Side-chain recognition between a minibinder and a Cellvibrio multidrug transporter

The target, a Cellvibrio multidrug transporter or possibly one domain of it: MARYQVLNNISHKDLRVITRRGADLGDAVGGCAVYPTEFNELQKYYPILFQKNENSGWLTIVLFGFNANENLFLTDHNWRVPYVPAVIEREPFVIGMQEHMSGSIEPVVNVDLDSPRISINGDGEALFLRHGGNSPFLEHITTVLSVLHEGVAEAERMLVEFERLNLIEKITIEAAFSNGTSYKNTNYATLSKERLLALPDDEIVKLHRSGLLRYAYLIIGSITNIQRMVDIKNSEFEK

The starting binder, of 71 residues: SDEEVEEILKKARKSLKKFAKENDFDEEFIESQLANQLRYFRKKNGNKKISEKELKLIIKLILEIFMYRPQ

Predicted complex (target, then binder):
Amino acid sequence: MARYQVLNNISHKDLRVITRRGADLGDAVGGCAVYPTEFNELQKYYPILFQKNENSGWLTIVLFGFNANENLFLTDHNWRVPYVPAVIEREPFVIGMQEHMSGSIEPVVNVDLDSPRISINGDGEALFLRHGGNSPFLEHITTVLSVLHEGVAEAERMLVEFERLNLIEKITIEAAFSNGTSYKNTNYATLSKERLLALPDDEIVKLHRSGLLRYAYLIIGSITNIQRMVDIKNSEFEK
Amino acid sequence: SDEEVEEILKKARKSLKKFAKENDFDEEFIESQLANQLRYFRKKNGNKKISEKELKLIIKLILEIFMYRPQ
Repeated sequence: MARYQVLNNISHKDLRVITRRGADLGDAVGGCAVYPTEFNELQKYYPILFQKNENSGWLTIVLFGFNANENLFLTDHNWRVPYVPAVIEREPFVIGMQEHMSGSIEPVVNVDLDSPRISINGDGEALFLRHGGNSPFLEHITTVLSVLHEGVAEAERMLVEFERLNLIEKITIEAAFSNGTSYKNTNYATLSKERLLALPDDEIVKLHRSGLLRYAYLIIGSITNIQRMVDIKNSEFEK
Repeated sequence: SDEEVEEILKKARKSLKKFAKENDFDEEFIESQLANQLRYFRKKNGNKKISEKELKLIIKLILEIFMYRPQ
């Protein structure tokens, strides 16, 4: 059970956070939600796909593996590629809204004190400098949280338009592996290049001017990363 | 208007309980964050009635806070 507290330089002045990767730190997950504010970094390494949630509609996600809790990007103590998606990188922090005594409601950083990333032995990165200022690590976390905060509204703007234009289409992901096993999944969608190319000129101009056309091509270009994941998984069978 | 926030919380409670159980989150914390997000949106929008689109966005922001779900 998570136990969040509002981060502050009095109660948490000596708090340290473990920054390495590991299954023991909660990193053995099969995928995560992602946001347009990070698509440029993501498309280099991950397949960006659409998944439909019962309560929230479409989400953009990346896959880390082909099975539950499979993370092909997680090595023993590292992450295989230079970019870690923001919802993973922000751990153990989140943004919460706090009502102050003045009645103002402001975004504030919260930390999960029950996270396995909370150091109990002096290892890890400090959150605060001795005078109470933010450490470089905490400044990095603040930047990551901004990607998520800005990204949620941007994702809604993007998804409304992609749905209106009927650009999201279901795909079947199939792979055969060198050990004789196979994978087939029909629960995801991609952005249809065919439908995108068929749009009226005025709709293409609108997508371009709003910045949404860039997101569309980043998603399309990312799909070839599925083959990279197949290659990684096949390499695991030789260990 | 204060009653509007409470009405929305009642409507959302079942979905938030399900989400919290499925993701091993504290129900009380999630509900307090929804309440604070609703009050924040009302203040920024001059206490106007919250639309279905606005409510959907607020729920997405809460899911963003706690979106760490193993597949």

The site combined strands, helices and loops. The binder's second helix lay against target Gly96, Met97, Glu99 and Ile105, its third helix reached Arg90, Val152 and Glu156, and its tail rested near Val29. All complexes were modelled, and every outcome drawn from them was a prediction rather than a measurement. Each design was compared with the reference, the best sequence up to that point.

Design 1. With alanine in place of Gln33, methionine in place of Leu63 and glutamate in place of Ile65, the binder underperformed in silico. It had no reliable placement. Gln33 had hydrogen-bonded to the backbone of target Met97, which alanine's side chain cannot do, and Ile65 had packed against target Val94, a poor neighbour for a charge. Leu63 had only grazed the target.

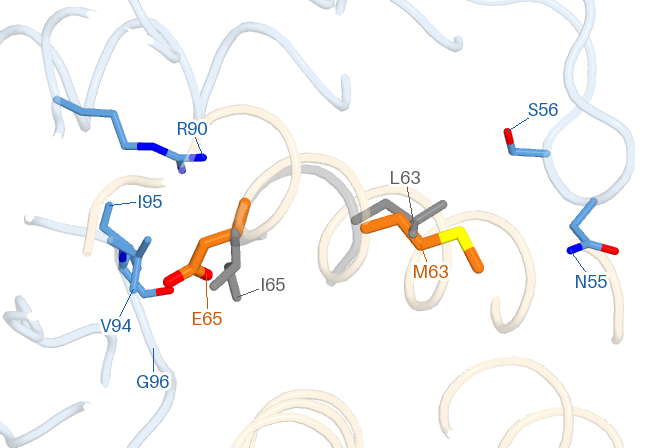
Glutamate at 65 and methionine at 63, laid onto the earlier pose near target Ser56, Arg90 and Val94, with old side chains gray, new ones orange and target residues blue. Dashes in these pictures mark polar contacts in a single prediction; the discussion ignores those that don't recur across predictions.

Design 2. Valine in place of Asp26, phenylalanine in place of Leu61 and tryptophan in place of Met67 gave a predicted loss. Of the original residues, only Leu61 had been well engaged, against target Val152. The new complex was too uncertain to show which mutation was responsible.

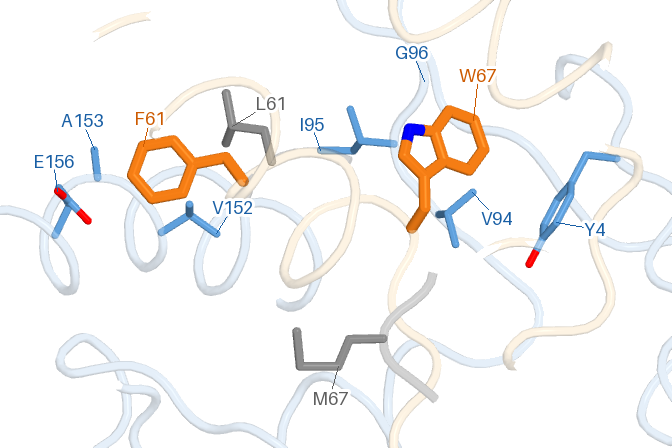
Tryptophan at 67 and phenylalanine at 61, laid onto the earlier pose near target Tyr4, Val94 and Val152.

Design 3. Methionine in place of Asp24, isoleucine in place of Gln33 and methionine in place of Phe66 made binding less likely, by the model. No dependable pose emerged. The original residues had touched target Met1, Gly96 and Tyr4, respectively. Losing Gln33's hydrogen bond again, or the aromatic ring against Tyr4, may have contributed.

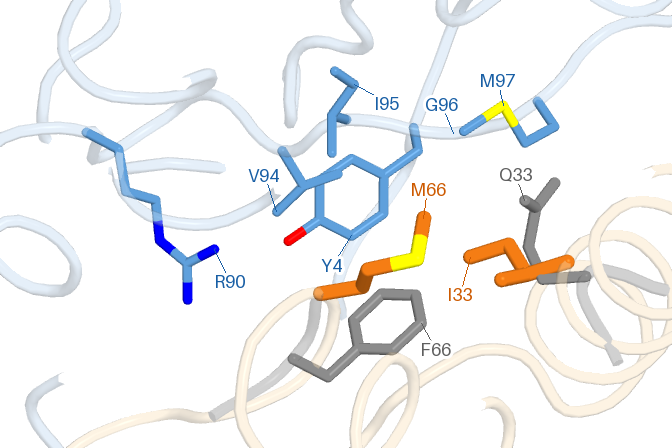
Methionine at 66 and isoleucine at 33, with target Tyr4, Gly96 and Met97.

Design 4. Given phenylalanine in place of Arg39, leucine in place of Tyr40 and histidine in place of Gln71, the modelled interface deteriorated. Its geometry was unresolved. Phenylalanine could not reproduce Arg39's salt bridge with target Glu99, and leucine offered less surface than the ring that had covered target Met97 and Ile105. Gln71 had bonded through its backbone, to target Asn69.

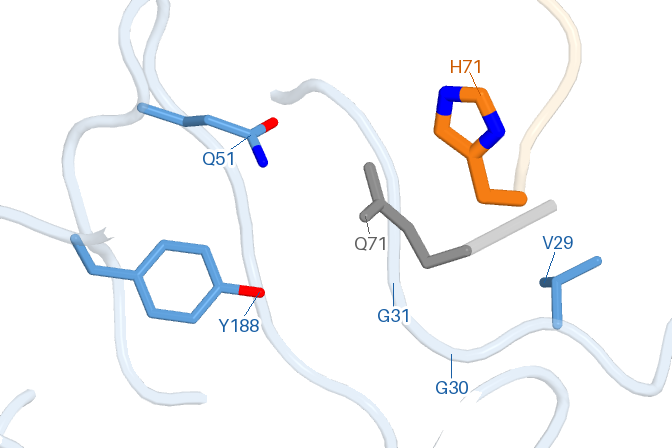
Histidine at 71, with target Val29, Gly30 and Tyr188.

Design 5. Valine in place of Gln37, histidine in place of Lys60 and serine in place of Gln71 brought another predicted loss. The binder found no convincing position. Histidine, shorter and mostly neutral, was probably a poor substitute in Lys60's salt bridge with target Glu156, while valine had less reach than Gln37 toward target Met97.

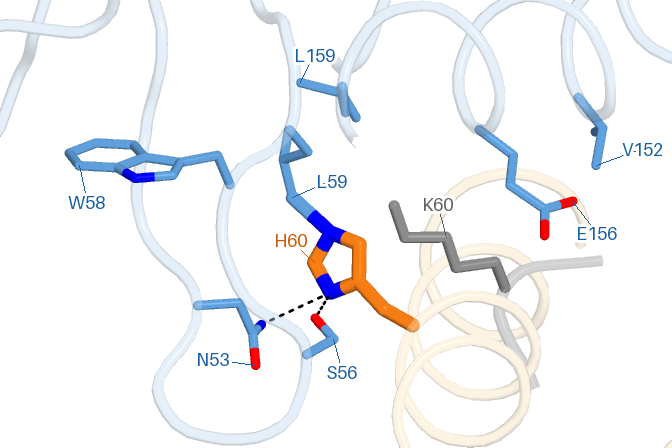
Histidine at 60, with target Ser56, Trp58 and Glu156.

Design 6. Lysine in place of Tyr40, glutamine in place of Lys43 and leucine in place of Met67 left the prediction about level. Tyr40's ring was gone, as was the lysine that had bonded to the backbone of target Gly103. Since the new pose was doubtful, the tie hardly showed that either was dispensable. The starting binder remained the reference.

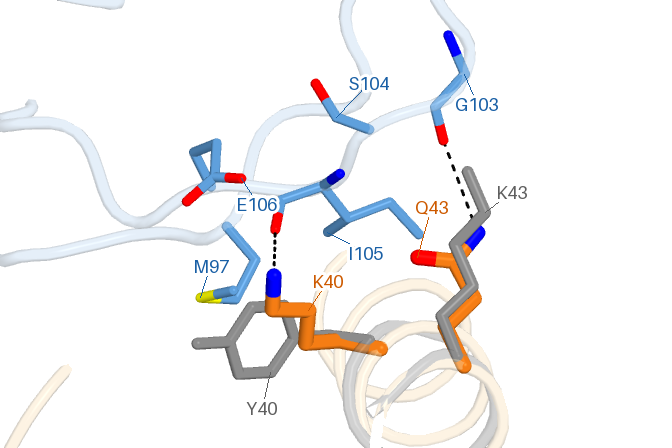
Lysine at 40 and glutamine at 43, with target Met97, Gly103 and Ile105.

Design 7. Valine in place of Pro70 produced a large predicted gain. Proline had rested on target Val29, whereas valine packed against target Gly31, Cys32 and Ile61. Freeing the backbone from proline's ring plausibly let the tail settle a small hydrophobic side chain onto these strands. Elsewhere, binder Asp26, Phe29 and Leu57 gained contacts with target Ala2, Val94 and Val152, respectively. This design became the reference.

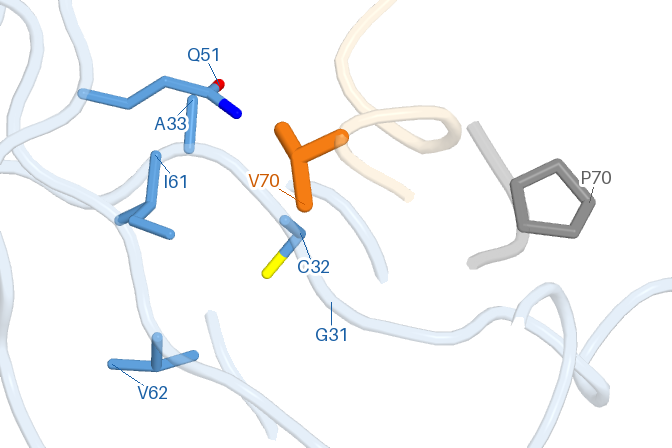
Valine at 70, with the old binder laid onto the new pose beside target Gly31, Cys32 and Ile61.

Design 8. With alanine in place of Leu57, aspartate in place of Glu64 and lysine in place of Tyr68, the binder underperformed by a wide margin in silico. It no longer docked with any certainty. Leu57 had packed against target Val152, and Glu64 against target Tyr35, Leu148 and Val152 while forming a salt bridge with Arg90. Shortening both probably left this nonpolar patch poorly covered. Tyr68 had made only glancing contact.

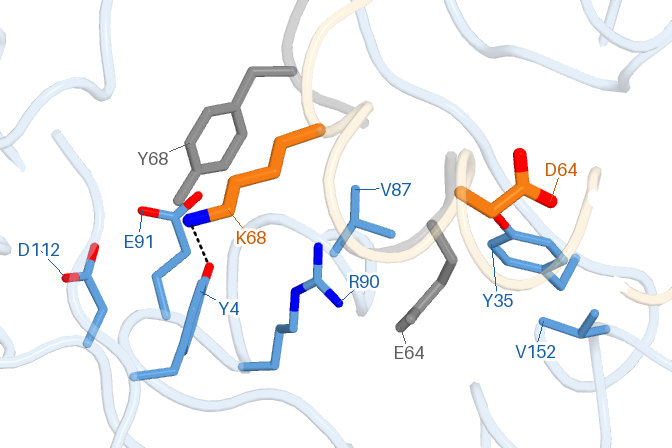
Lysine at 68 and aspartate at 64, with target Tyr35, Arg90, Glu91 and Val152.

Design 9. Lysine in place of Arg39, tyrosine in place of Leu61 and leucine in place of Glu64 improved the modelled interface. Lys39 kept the salt bridge with target Glu99 and added packing against Ile105. Tyr61 extended from target Val152 to His149. Leu64 gave up the salt bridge with target Arg90 but kept its backbone hydrogen bond to that residue and its nonpolar contacts, suggesting that this spot needed hydrocarbon more than charge. All three mutations were carried forward.

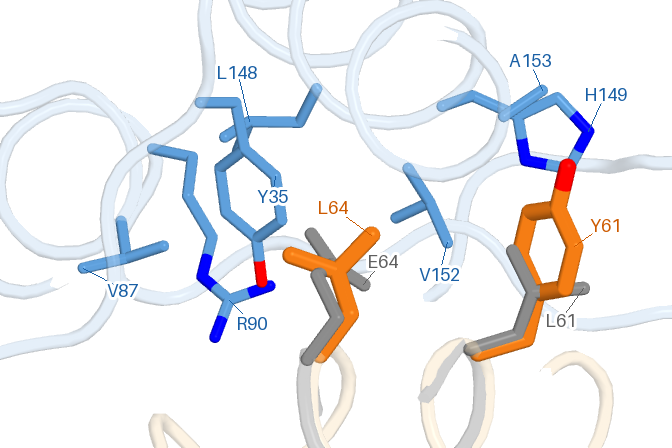
Leucine at 64 and tyrosine at 61, with target Tyr35, Arg90, Leu148, His149 and Val152.

Design 10. Leucine in place of Gln33, isoleucine in place of Tyr40 and proline in place of Ile59 caused a large predicted loss. No trustworthy complex formed. Beyond sacrificing Gln33's hydrogen bond and Tyr40's ring, the design put proline within the third helix, where Ile59 had packed against target Asn55 and Ser56. Lacking an amide hydrogen, proline may have distorted that helix.

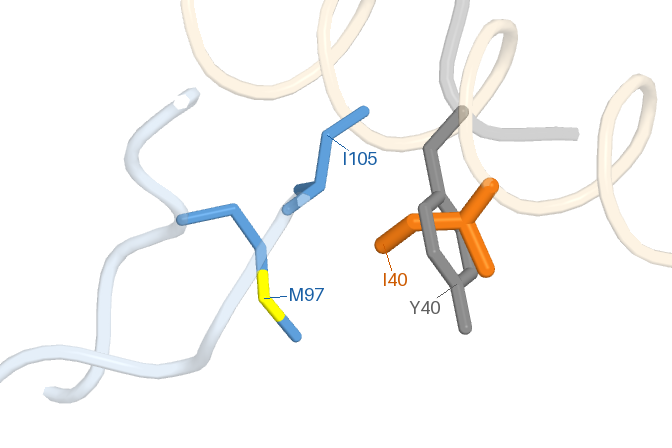
Isoleucine at 40, with target Met97 and Ile105.

Design 11. Carrying glutamine in place of Phe19, glutamine in place of Glu54 and arginine in place of Lys60, the binder was more likely to bind, by the model. Phe19 had lacked a steady partner, but Gln19 hydrogen-bonded to target Glu54 and Asn55. Arg60 retained the salt bridge with target Glu156 and the bond to Trp58's backbone, and added one to Ser56's backbone, as its multiple donors allowed. Binder position 54 made no lasting contact in either form. Elsewhere, binder Tyr61 and Tyr68 gained bonds to the target backbone, while some contacts with target Met1 and Ala2 lapsed. This became the reference.

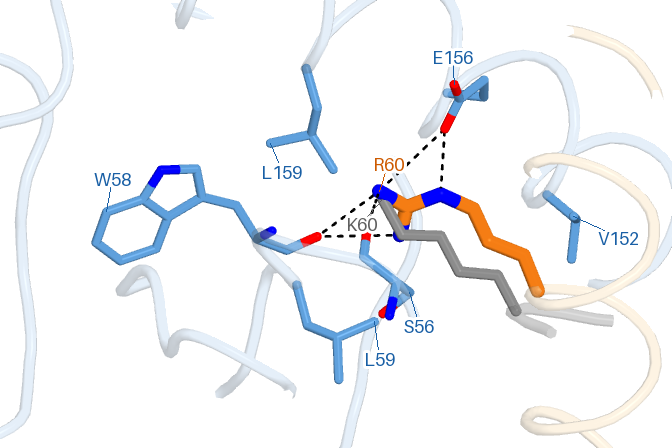
Arginine at 60, with target Ser56, Trp58 and Glu156.

Design 12. Isoleucine in place of Leu64 underperformed in silico. It still packed against target Tyr35 and Leu148, also touched Val152, and kept the backbone bond to Arg90, so its own contacts did not explain the loss. Binder Tyr61 lost its bond to the backbone of target His149. Isoleucine's branch near the main chain may have suited the helix less well.

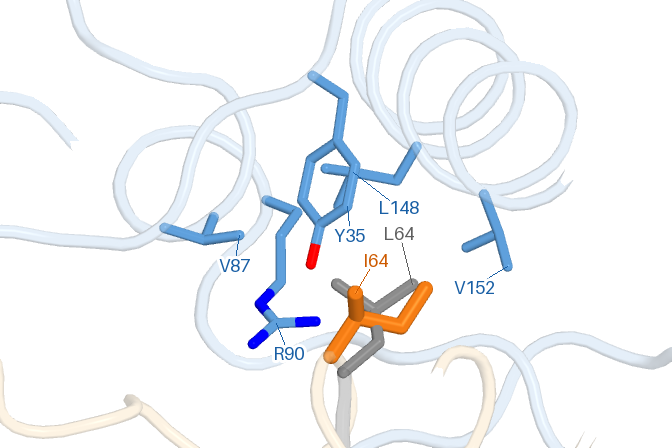
Isoleucine at 64, with target Tyr35, Leu148 and Val152.

Design 13. With alanine in place of Gln33, phenylalanine in place of Tyr40 and asparagine in place of Tyr68, the modelled interface deteriorated. Ala33 lost steady contact with the target, whereas Phe40 preserved the packing on target Met97 and Ile105. Asn68 hydrogen-bonded to target Arg90 and Glu91 but gave up tyrosine's packing on Val87, Ile88 and Glu91. The loss at 33 was a plausible cause, though never tested alone.

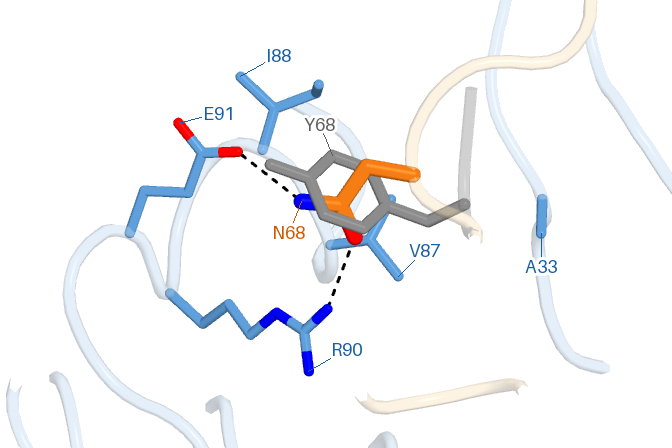
Asparagine at 68, with target Val87, Arg90 and Glu91.

Design 14. Arginine in place of Tyr68 made no appreciable difference to the prediction. It surrendered the packing on target Val87 and Ile88, stayed against Glu91 and bonded to the backbone of Gly26. These exchanges, with others elsewhere, apparently balanced, and the reference stood.

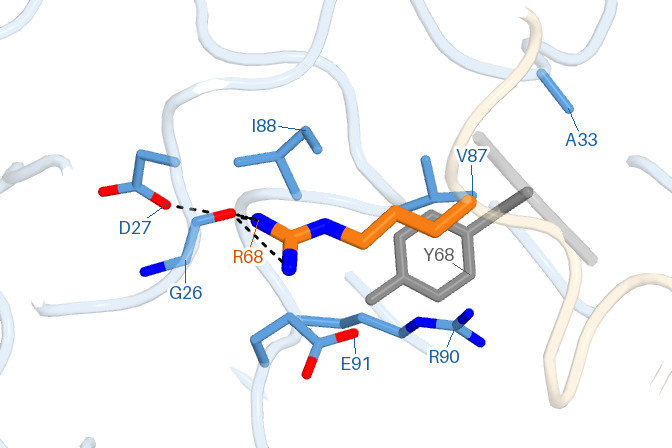
Arginine at 68, with target Gly26, Val87 and Glu91.

Design 15. Tyrosine in place of Gln37 performed about as well as the reference in silico. The ring packed against target Met97, as glutamine had, and found no further partner, while binder Gln71 lost its bonds to target Gly30. The mutation was not retained.

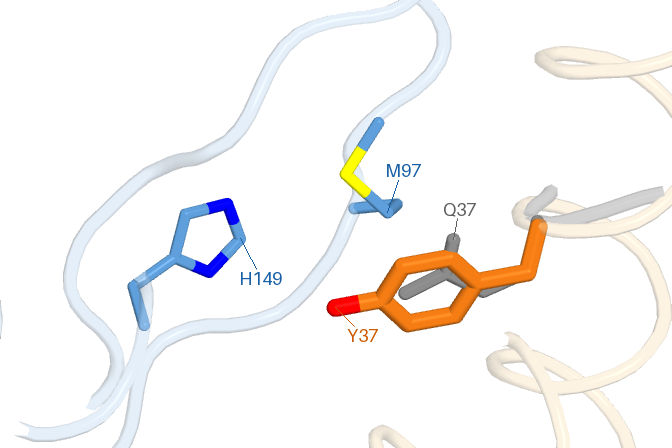
Tyrosine at 37, with target Met97 and His149.

Design 16. Valine in place of Phe25, tyrosine in place of Gln37 and arginine in place of Tyr68 together gave a predicted gain. Val25 only brushed target Ala2 and Tyr4, where phenylalanine had packed, but neighbouring binder Asp24 gained a backbone hydrogen bond with Ala2. Tyr37 stayed on target Met97, and Arg68 now formed a salt bridge with target Glu91. As the latter two mutations had been neutral singly, the gain arose from Val25 or from the combination. All three were kept.

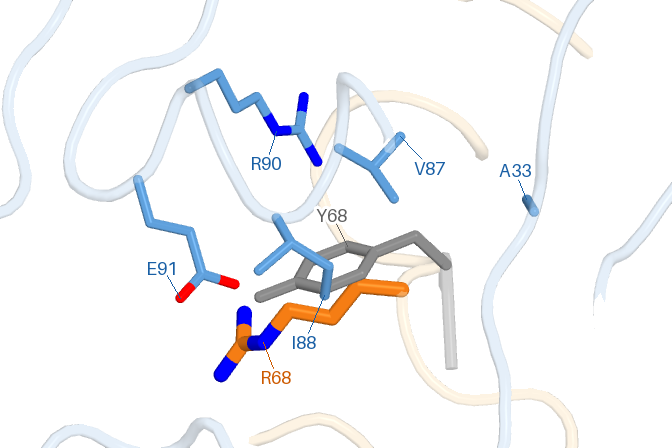
Arginine at 68, with target Val87, Arg90 and Glu91.

Design 16 was the best overall, with a confidently modelled interface and a large predicted gain over the start: SDEEVEEILKKARKSLKKQAKENDVDEEFIESQLANYLKYFRKKNGNKKISEKQLKLIIRYILLIFMRRVQ

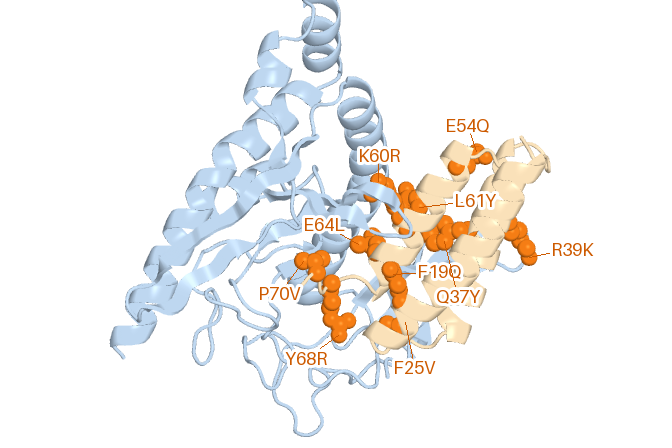
The final complex, with the target pale blue, the binder pale orange and side chains that differ from the start as orange spheres.

The predictions favored a small hydrophobic residue at binder position 70, against target Gly31, Cys32 and Ile61; valine there was the only gain traced to a single mutation. They also favored covering the target's Tyr35, Leu148, His149 and Val152 patch with binder Leu57, Tyr61 and Leu64, leucine being preferred to isoleucine at 64. Along the target's Met97 strand, the better designs kept glutamine at 33 to bond to the backbone and an aromatic ring at 40.

Around these contacts, the favored design placed binder Lys39, Arg60 and Arg68 opposite target Glu99, Glu156 and Glu91, and binder Gln19 beside target Asn55. The predictions argued against proline at 70 and, less directly because the mutations came in groups, against proline in the third helix, shortened side chains at 57 and 64, a nonpolar residue at 33 and loss of the positive charge at 39 or 60.